# Covering exposed hydrophobic loops with a helical minibinder

The site on this DUF3833 domain-containing protein from Sphingomonadaceae posed a problem of mixed chemistry. Its loops carried phenylalanines close to lysines and an arginine, so a binder had to cover greasy rings while accommodating positive charges. All structures and outcomes here were computed from modelled interfaces, not measured.

Target: MTLPALRHLPVMPILALALAGCVATPRIGPVAAAPAFVPNDFFSGRSEGTASLKVIFRSAVPVRVESLGSINADGALVLDQTVFEGDKPPRQRHWLIRRTGPNRYAGTLSDATSPVIGEVTGNRLHLGFGMKGGMHAQQWLTLAPDGQSAHNIMVVRKFGLTLAVLDETIRKIDPAG

Starting binder, 63 residues: GEREQFLREMRSLVEELREAFPDDEEFLEMVIEFVRFLEREFGIDFSEYYDEFEEYVREVLRR

Backbone model:
């Protein structure tokens, strides 16, 4: 870039602009009333996610997530994940999620810069949290009819621009009862 | 291929920034800021495409 950078601060538009365009966001089907998404039930035990991650200006890469969830003494979900993104070294993520109301959840994620806020509507869990660099992530996890898998769409935005999309299927690993 | 996809996404970014920042100086500043942010945080290399980027920014400014 050879253009000079100058900073002015005129009146900012108040409307939140939903700038969906840089990276295409997959469609999320309609929410269903059942089966109800209960994070503690779905994520307890082992699960595996398989996904495609598209970051702006990069080719999509495969992602695999191995998850182990348990319920602590306070009834909160503790979820440990190992993330295998493309050819990168594996990385760890740690969630703590607790119910704060009939369909509301809150908690932490080890690489989030803000609290995780969650809400369940029927078979869908919606999560929101901050990320470094002034980014914000949202996730919509939609539980399949048999309750054994969920489709997760994660969108990362900055100033309303979509910079990355993860399209993931999460399957519970059988320890059938 | 990869070049075509890169240029489509470049044009989309520029268009979205123009829509969000209609003032010419703010728009230019935000284009520069986003390119630097993407280089820093995602390791994206724009060096091969700086001429196409600059030409498209100029085209959008002329509208």
């Amino acid at each position: 870039m050879t253009l000079p950078a100058l900073r002015h601060l005129p009146v900012m538009p108040i409307l939140a602009l939903a700038l969906a365009g840089c990276v295409a966001t997959p469609r999320i089907g309609p929410v269903a009333a059942a089966p109800a998404f209960v994070p503690n039930d779905f994520f307890s035990g082992r699960s595996e996610g398989t996904a495609s991650l598209k970051v702006i200006f990069r080719s999509a890469v495969p992602v695999r997530v191995e998850s182990l969830g348990s319920i602590n003494a306070d009834g909160a979900l503790v979820l440990d994940q190992t993330v295998f993104e493309g050819d990168k070294p594996p990385r760890q993520r740690h969630w703590l999620i607790r119910r704060t109301g009939p369909n509301r959840y809150a908690g932490t994620l080890s690489d989030a810069t803000s609290p995780v806020i969650g809400e369940v509507t029927g078979n869908r869990l919606h999560l929101g949290f901050g990320m470094k660099g002034g980014m914000h992530a949202q996730q919509w996890l939609t539980l399949a009819p048999d309750g054994q898998s969920a489709h997760n769409i994660m969108v990362v935005r900055k100033f309303g621009l979509t910079l990355a999309v993860l399209d993931e299927t999460i399957r519970k690993i059988d320890p059938a009862g | 291929g990869e070049r075509e996809q890169f240029l489509r996404e470049m044009r989309s970014l520029v268009e979205e920034l123009r829509e969000a920042f209609p003032d010419d100086e703010e728009f230019l500043e935000m284009v520069i800021e986003f390119v630097r942010f993407l280089e820093r945080e995602f390791g994206i290399d724009f060096s091969e495409y700086y001429d196409e980027f600059e030409e498209y920014v100029r085209e959008v400014l002329r509208r």

Initially, binder Phe6, Met10, Leu13, Leu38, Ile44 and Phe46 gathered around target Phe57, while the binder's second helix lay against target Met135, Lys158 and Phe159. Each variant below was made by editing the best design so far.

## Helix contacts and outlying positions

Leu17→Val + Glu29→Asp ranked about level with the start and was not kept. The shorter valine only grazed target Leu161, against which leucine had rested, and position 29 made no lasting contact in either form.

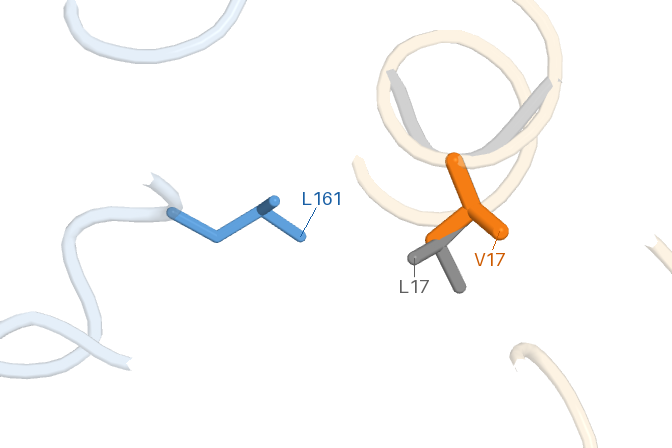
Leu17→Val near target Leu161, with the old side chain gray, the new one orange and the target blue. In every panel, a dashed line is a polar contact in that particular model; a bond that most other predictions lack is treated as absent in the text.

Glu25→Tyr + Phe53→Asp was predicted to destabilize the complex greatly and was dropped. Neither original residue had steadily touched the target, and the variant could not be placed reliably. A charge replacing the third helix's phenylalanine may have disturbed the binder's own core.

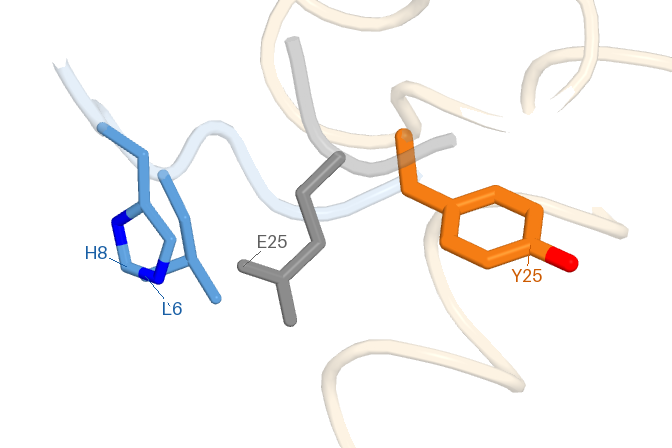
Glu25→Tyr, overlaid on the earlier pose, near target Leu6 and His8.

Ser12→Gln + Ala20→Lys was predicted to bind better and became the best design so far. In a shifted pose, Gln12 retained target Cys22 and added Gly21. Lys20 reached target Phe159, Gly160 and Leu161, whereas alanine had lacked a steady partner. Longer side chains plausibly covered more surface, though neither edit was tested alone.

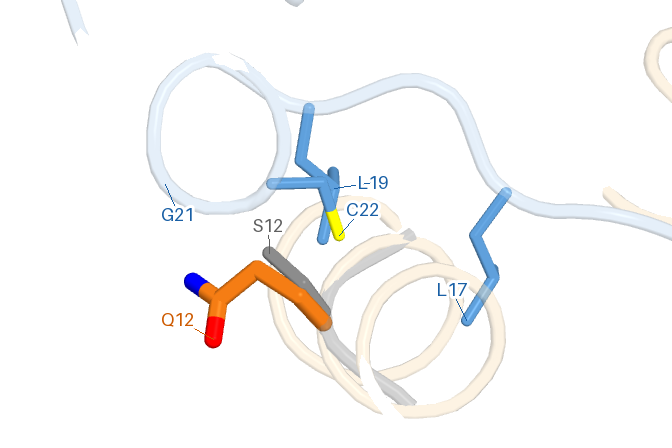
Ser12→Gln near target Gly21 and Cys22.

## Around target Lys54, Phe57 and Phe159

Glu9→Lys + Glu29→Asp + Phe34→Leu ranked far worse and was discarded. Glu9 had formed a salt bridge with target Lys54 and a hydrogen bond to the target's Phe57 backbone, while Phe34 had rested on target Lys158, Phe159 and Leu163. Repulsion between lysines was a possible cause, but no dependable pose emerged to show it.

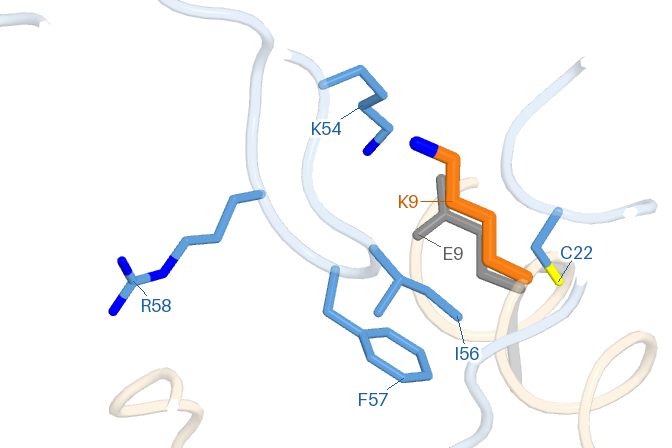
Glu9→Lys, overlaid on the earlier pose, near target Lys54 and Phe57.

Asp23→Gly + Phe34→Met was expected to help, and both edits were carried forward. Methionine kept the ring's three target partners, and loop position 23 stayed out of steady contact. The binder shifted, bringing its Phe21 onto target Phe159. Either a freer loop or a more flexible side chain might have allowed this.

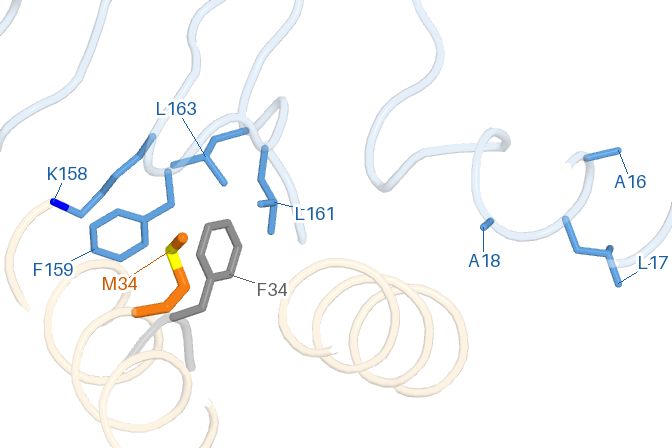
Phe34→Met near target Lys158, Phe159 and Leu163.

With Glu9→Asp + Glu33→Asp, the design was predicted to bind worse, so both glutamates stayed. Asp9 preserved the contacts with target Phe57 but lost the salt bridge to target Lys54, and Asp33 lost target Phe159. Aspartate has the same charge but one methylene fewer, suggesting that reach mattered.

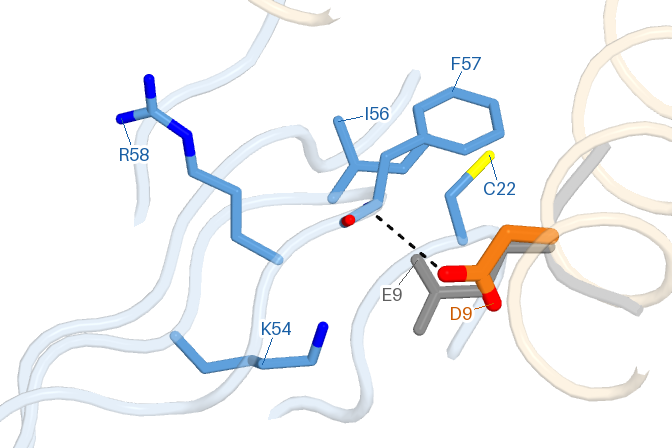
Glu9→Asp near target Lys54 and Phe57.

Leu13→Tyr + Glu19→Asp + Met30→Tyr was expected to hurt considerably and was rejected. Position 13 kept target Ile56 and Phe57 while trading Cys22 for Leu161. Position 30 still met target Phe159, and position 19 had no steady partner. The contacts hardly explained so large a loss, although the bulky tyrosines may have strained the packing.

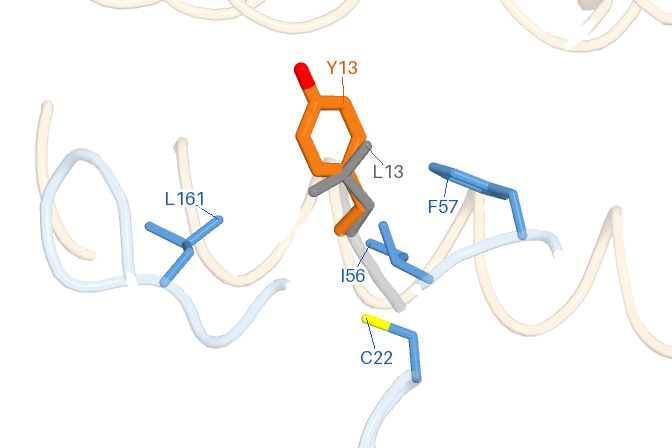
Leu13→Tyr near target Ile56, Phe57 and Leu161.

## Target Lys158 and the flanking loops

Gln5→Arg + Phe37→Val + Glu48→Gly was predicted to stabilize the complex and became the best design so far. Gln5 had only brushed target Lys54. Arg5 sat near that like charge but hydrogen-bonded to target Ser59 and the Phe57 backbone. Val37 kept target Gly133, Met135 and Lys158, and position 48 remained without a partner.

As the pose moved, binder Glu33 gained a salt bridge to target Lys158, while binder Glu41 exchanged its bridge to target Lys132 for packing. The smaller valine may have made room for this, but its contribution was not isolated.

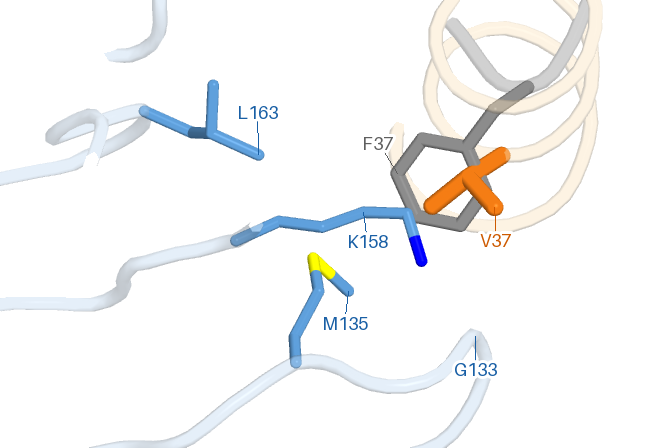
Phe37→Val near target Gly133, Met135 and Lys158.

Arg5→Gln + Glu9→Phe + Leu13→Trp ranked far worse and was set aside. Position 5 lost its hydrogen bonds. Phe9 lay against target Cys22 and Phe57 but could not replace glutamate's polar bonds. Trp13 only skimmed target Ile56, Phe57 and Leu161, perhaps being too large for leucine's place against the first two.

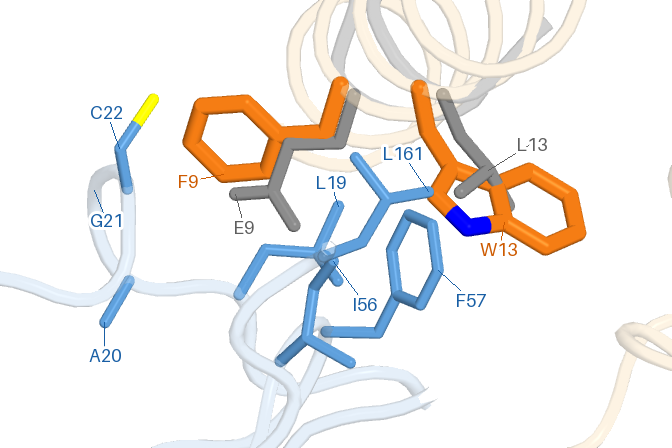
Glu9→Phe + Leu13→Trp near target Cys22, Ile56 and Phe57.

Phe6→Ser + Leu17→Ala was predicted to bind much worse and was not retained. Ser6 scarcely reached target Phe57, and Ala17 lost target Phe159 and most of its contact with Leu161. Binder Arg5 and Glu9 also lost contacts with target Phe57. Removing so much nonpolar bulk probably left both target rings less covered.

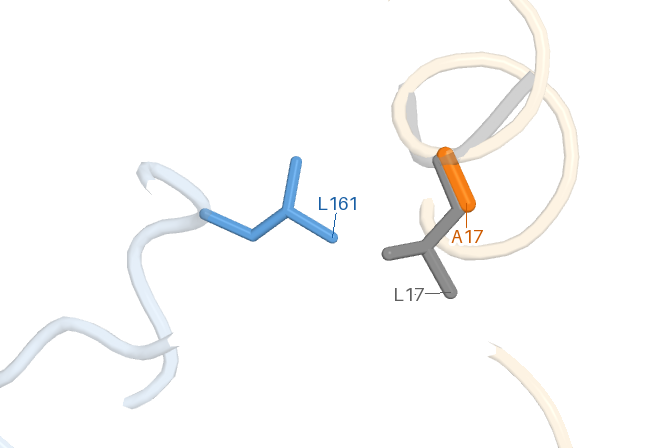
Leu17→Ala near target Leu161.

Glu19→Arg + Met34→Phe + Phe53→Leu left the ranking essentially unchanged and was not adopted. Positions 19 and 53 still had no steady target partners. Phe34 added target Leu161, while contacts slipped elsewhere, including binder Leu13 on target Ile56. Methionine thus seemed dispensable at position 34.

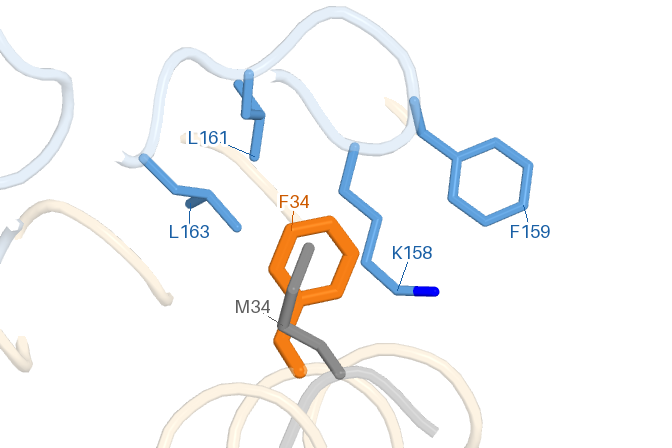
Met34→Phe near target Lys158, Phe159, Leu161 and Leu163.

Phe6→Thr + Glu33→Lys was predicted to destabilize the complex and was dropped. Thr6 still touched target Phe57. Lys33 kept target Phe159 but lost both the packing and the salt bridge with target Lys158. The charge reversal, the smaller residue at position 6, or both could have been responsible.

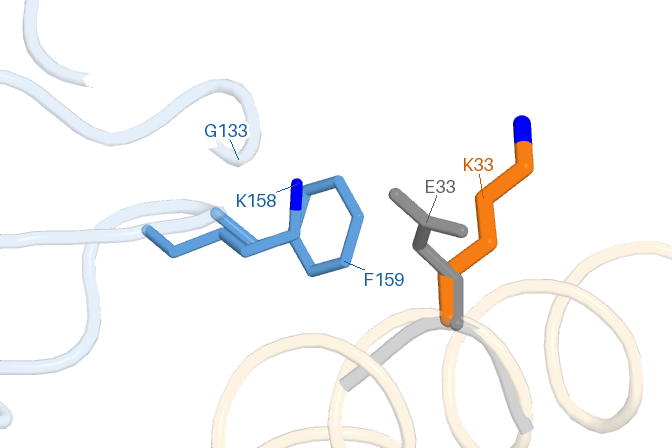
Glu33→Lys near target Lys158 and Phe159.

## The edge of the first helix

Arg5→Leu + Glu16→Arg was expected neither to help nor to hurt, and the best design so far stood. Leu5 gave up arginine's hydrogen bonds and leaned on target Arg58. Position 16 touched target Leu161 with either charge, probably through its methylene groups.

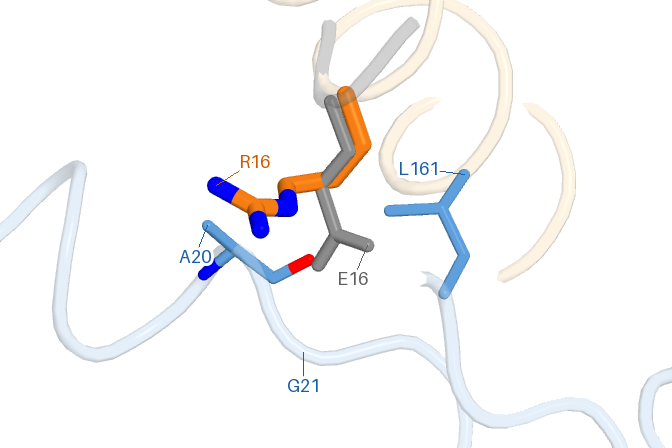
Glu16→Arg near target Ala20, Gly21 and Leu161.

Arg5→Glu + Phe6→Met + Gln12→Ile ranked about the same and was not kept. Glu5 had no lasting contact, Ile12 only grazed target Gly21 and Cys22, and Met6 took over the contact with target Phe57. Binder Glu9 lost its bridge to target Lys54, suggesting that this pair was not always essential.

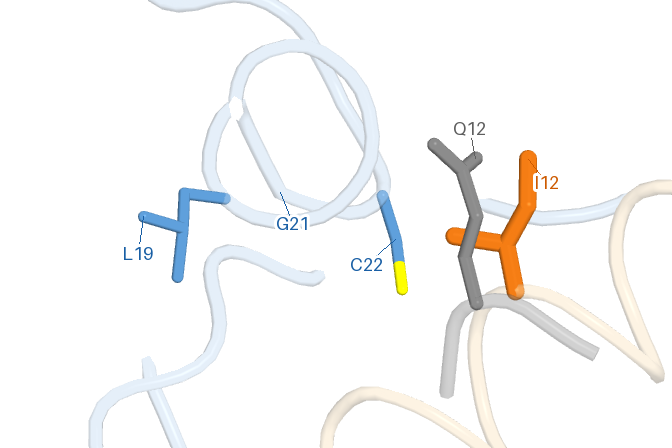
Gln12→Ile near target Gly21 and Cys22.

For Arg5→Gln + Gln12→Glu + Glu16→Gln, predicted binding was similar, and nothing was carried forward. Position 5 lost its hydrogen bonds and position 12 loosened from target Cys22, which Gln16 picked up alongside target Leu161. This edge appeared to accept varied chemistry.

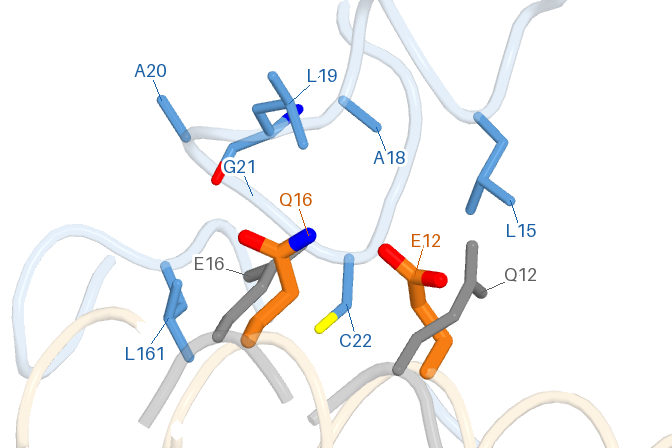
Gln12→Glu + Glu16→Gln near target Cys22 and Leu161.

## The pocket around target Phe57

Arg5→Ser + Glu16→Val + Phe46→Asn was expected to hurt and was rejected. Ser5 lacked a steady contact, Val16 kept target Leu161, and binder Lys20 lost target Gly160 and Leu161. Asn46 hardly met target Phe57, although binder Phe53 moved against it. Since positions 5 and 16 had tolerated other edits, losing the ring at 46 was a likely but unproven cause.

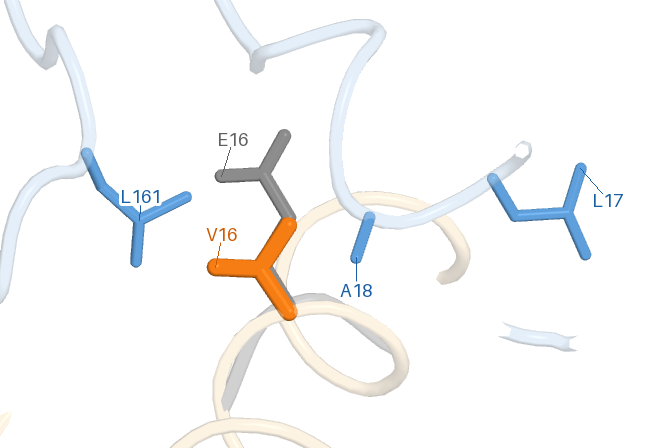
Glu16→Val near target Leu17, Ala18 and Leu161.

Phe6→Leu + Glu33→Asn + Leu38→Pro ranked far worse and was discarded. No trustworthy pose was found. The edits replaced two residues lying against target Phe57 and removed the charge paired with target Lys158. Proline, lacking a backbone amide hydrogen, may also have broken the second helix.

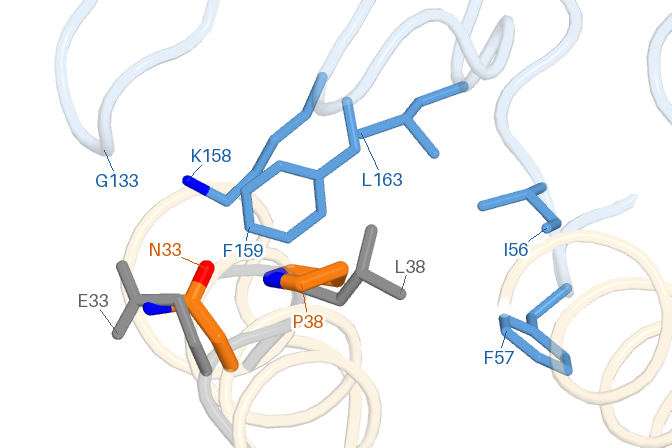
Glu33→Asn + Leu38→Pro, overlaid on the earlier pose, near target Ile56, Phe57 and Lys158.

## The whole interface

The best design overall carried Gln5→Arg + Ser12→Gln + Ala20→Lys + Asp23→Gly + Phe34→Met + Phe37→Val + Glu48→Gly. It ranked far better than the start, and its interface was predicted with confidence.

Final binder: GERERFLREMRQLVEELREKFPGDEEFLEMVIEMVRVLEREFGIDFSGYYDEFEEYVREVLRR

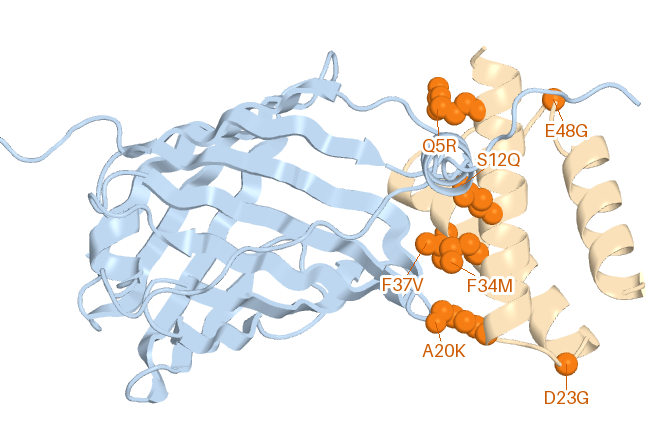
The final complex, with the target pale blue, the binder pale orange and side chains changed from the start as orange spheres.

Because edits always came in groups, preferences at single positions remained inferences. The predictions favored nonpolar cover for two target patches: binder Phe6, Met10, Leu13, Leu38, Ile44 and Phe46 around target Phe57, and binder Leu17, Phe21, Met30, Met34 and the hydrocarbon stem of Lys20 around target Phe159. They also favored glutamates at binder positions 9 and 33, long enough to reach target Lys54 and Lys158.

Binder position 34 accepted methionine or phenylalanine, valine sufficed at 37, and positions 5, 12 and 16 were permissive. The predictions argued against shortening or reversing the two acids, large aromatics at 13, small polar residues at 6 or 46, alanine at 17, aspartate at 53 and proline within the second helix.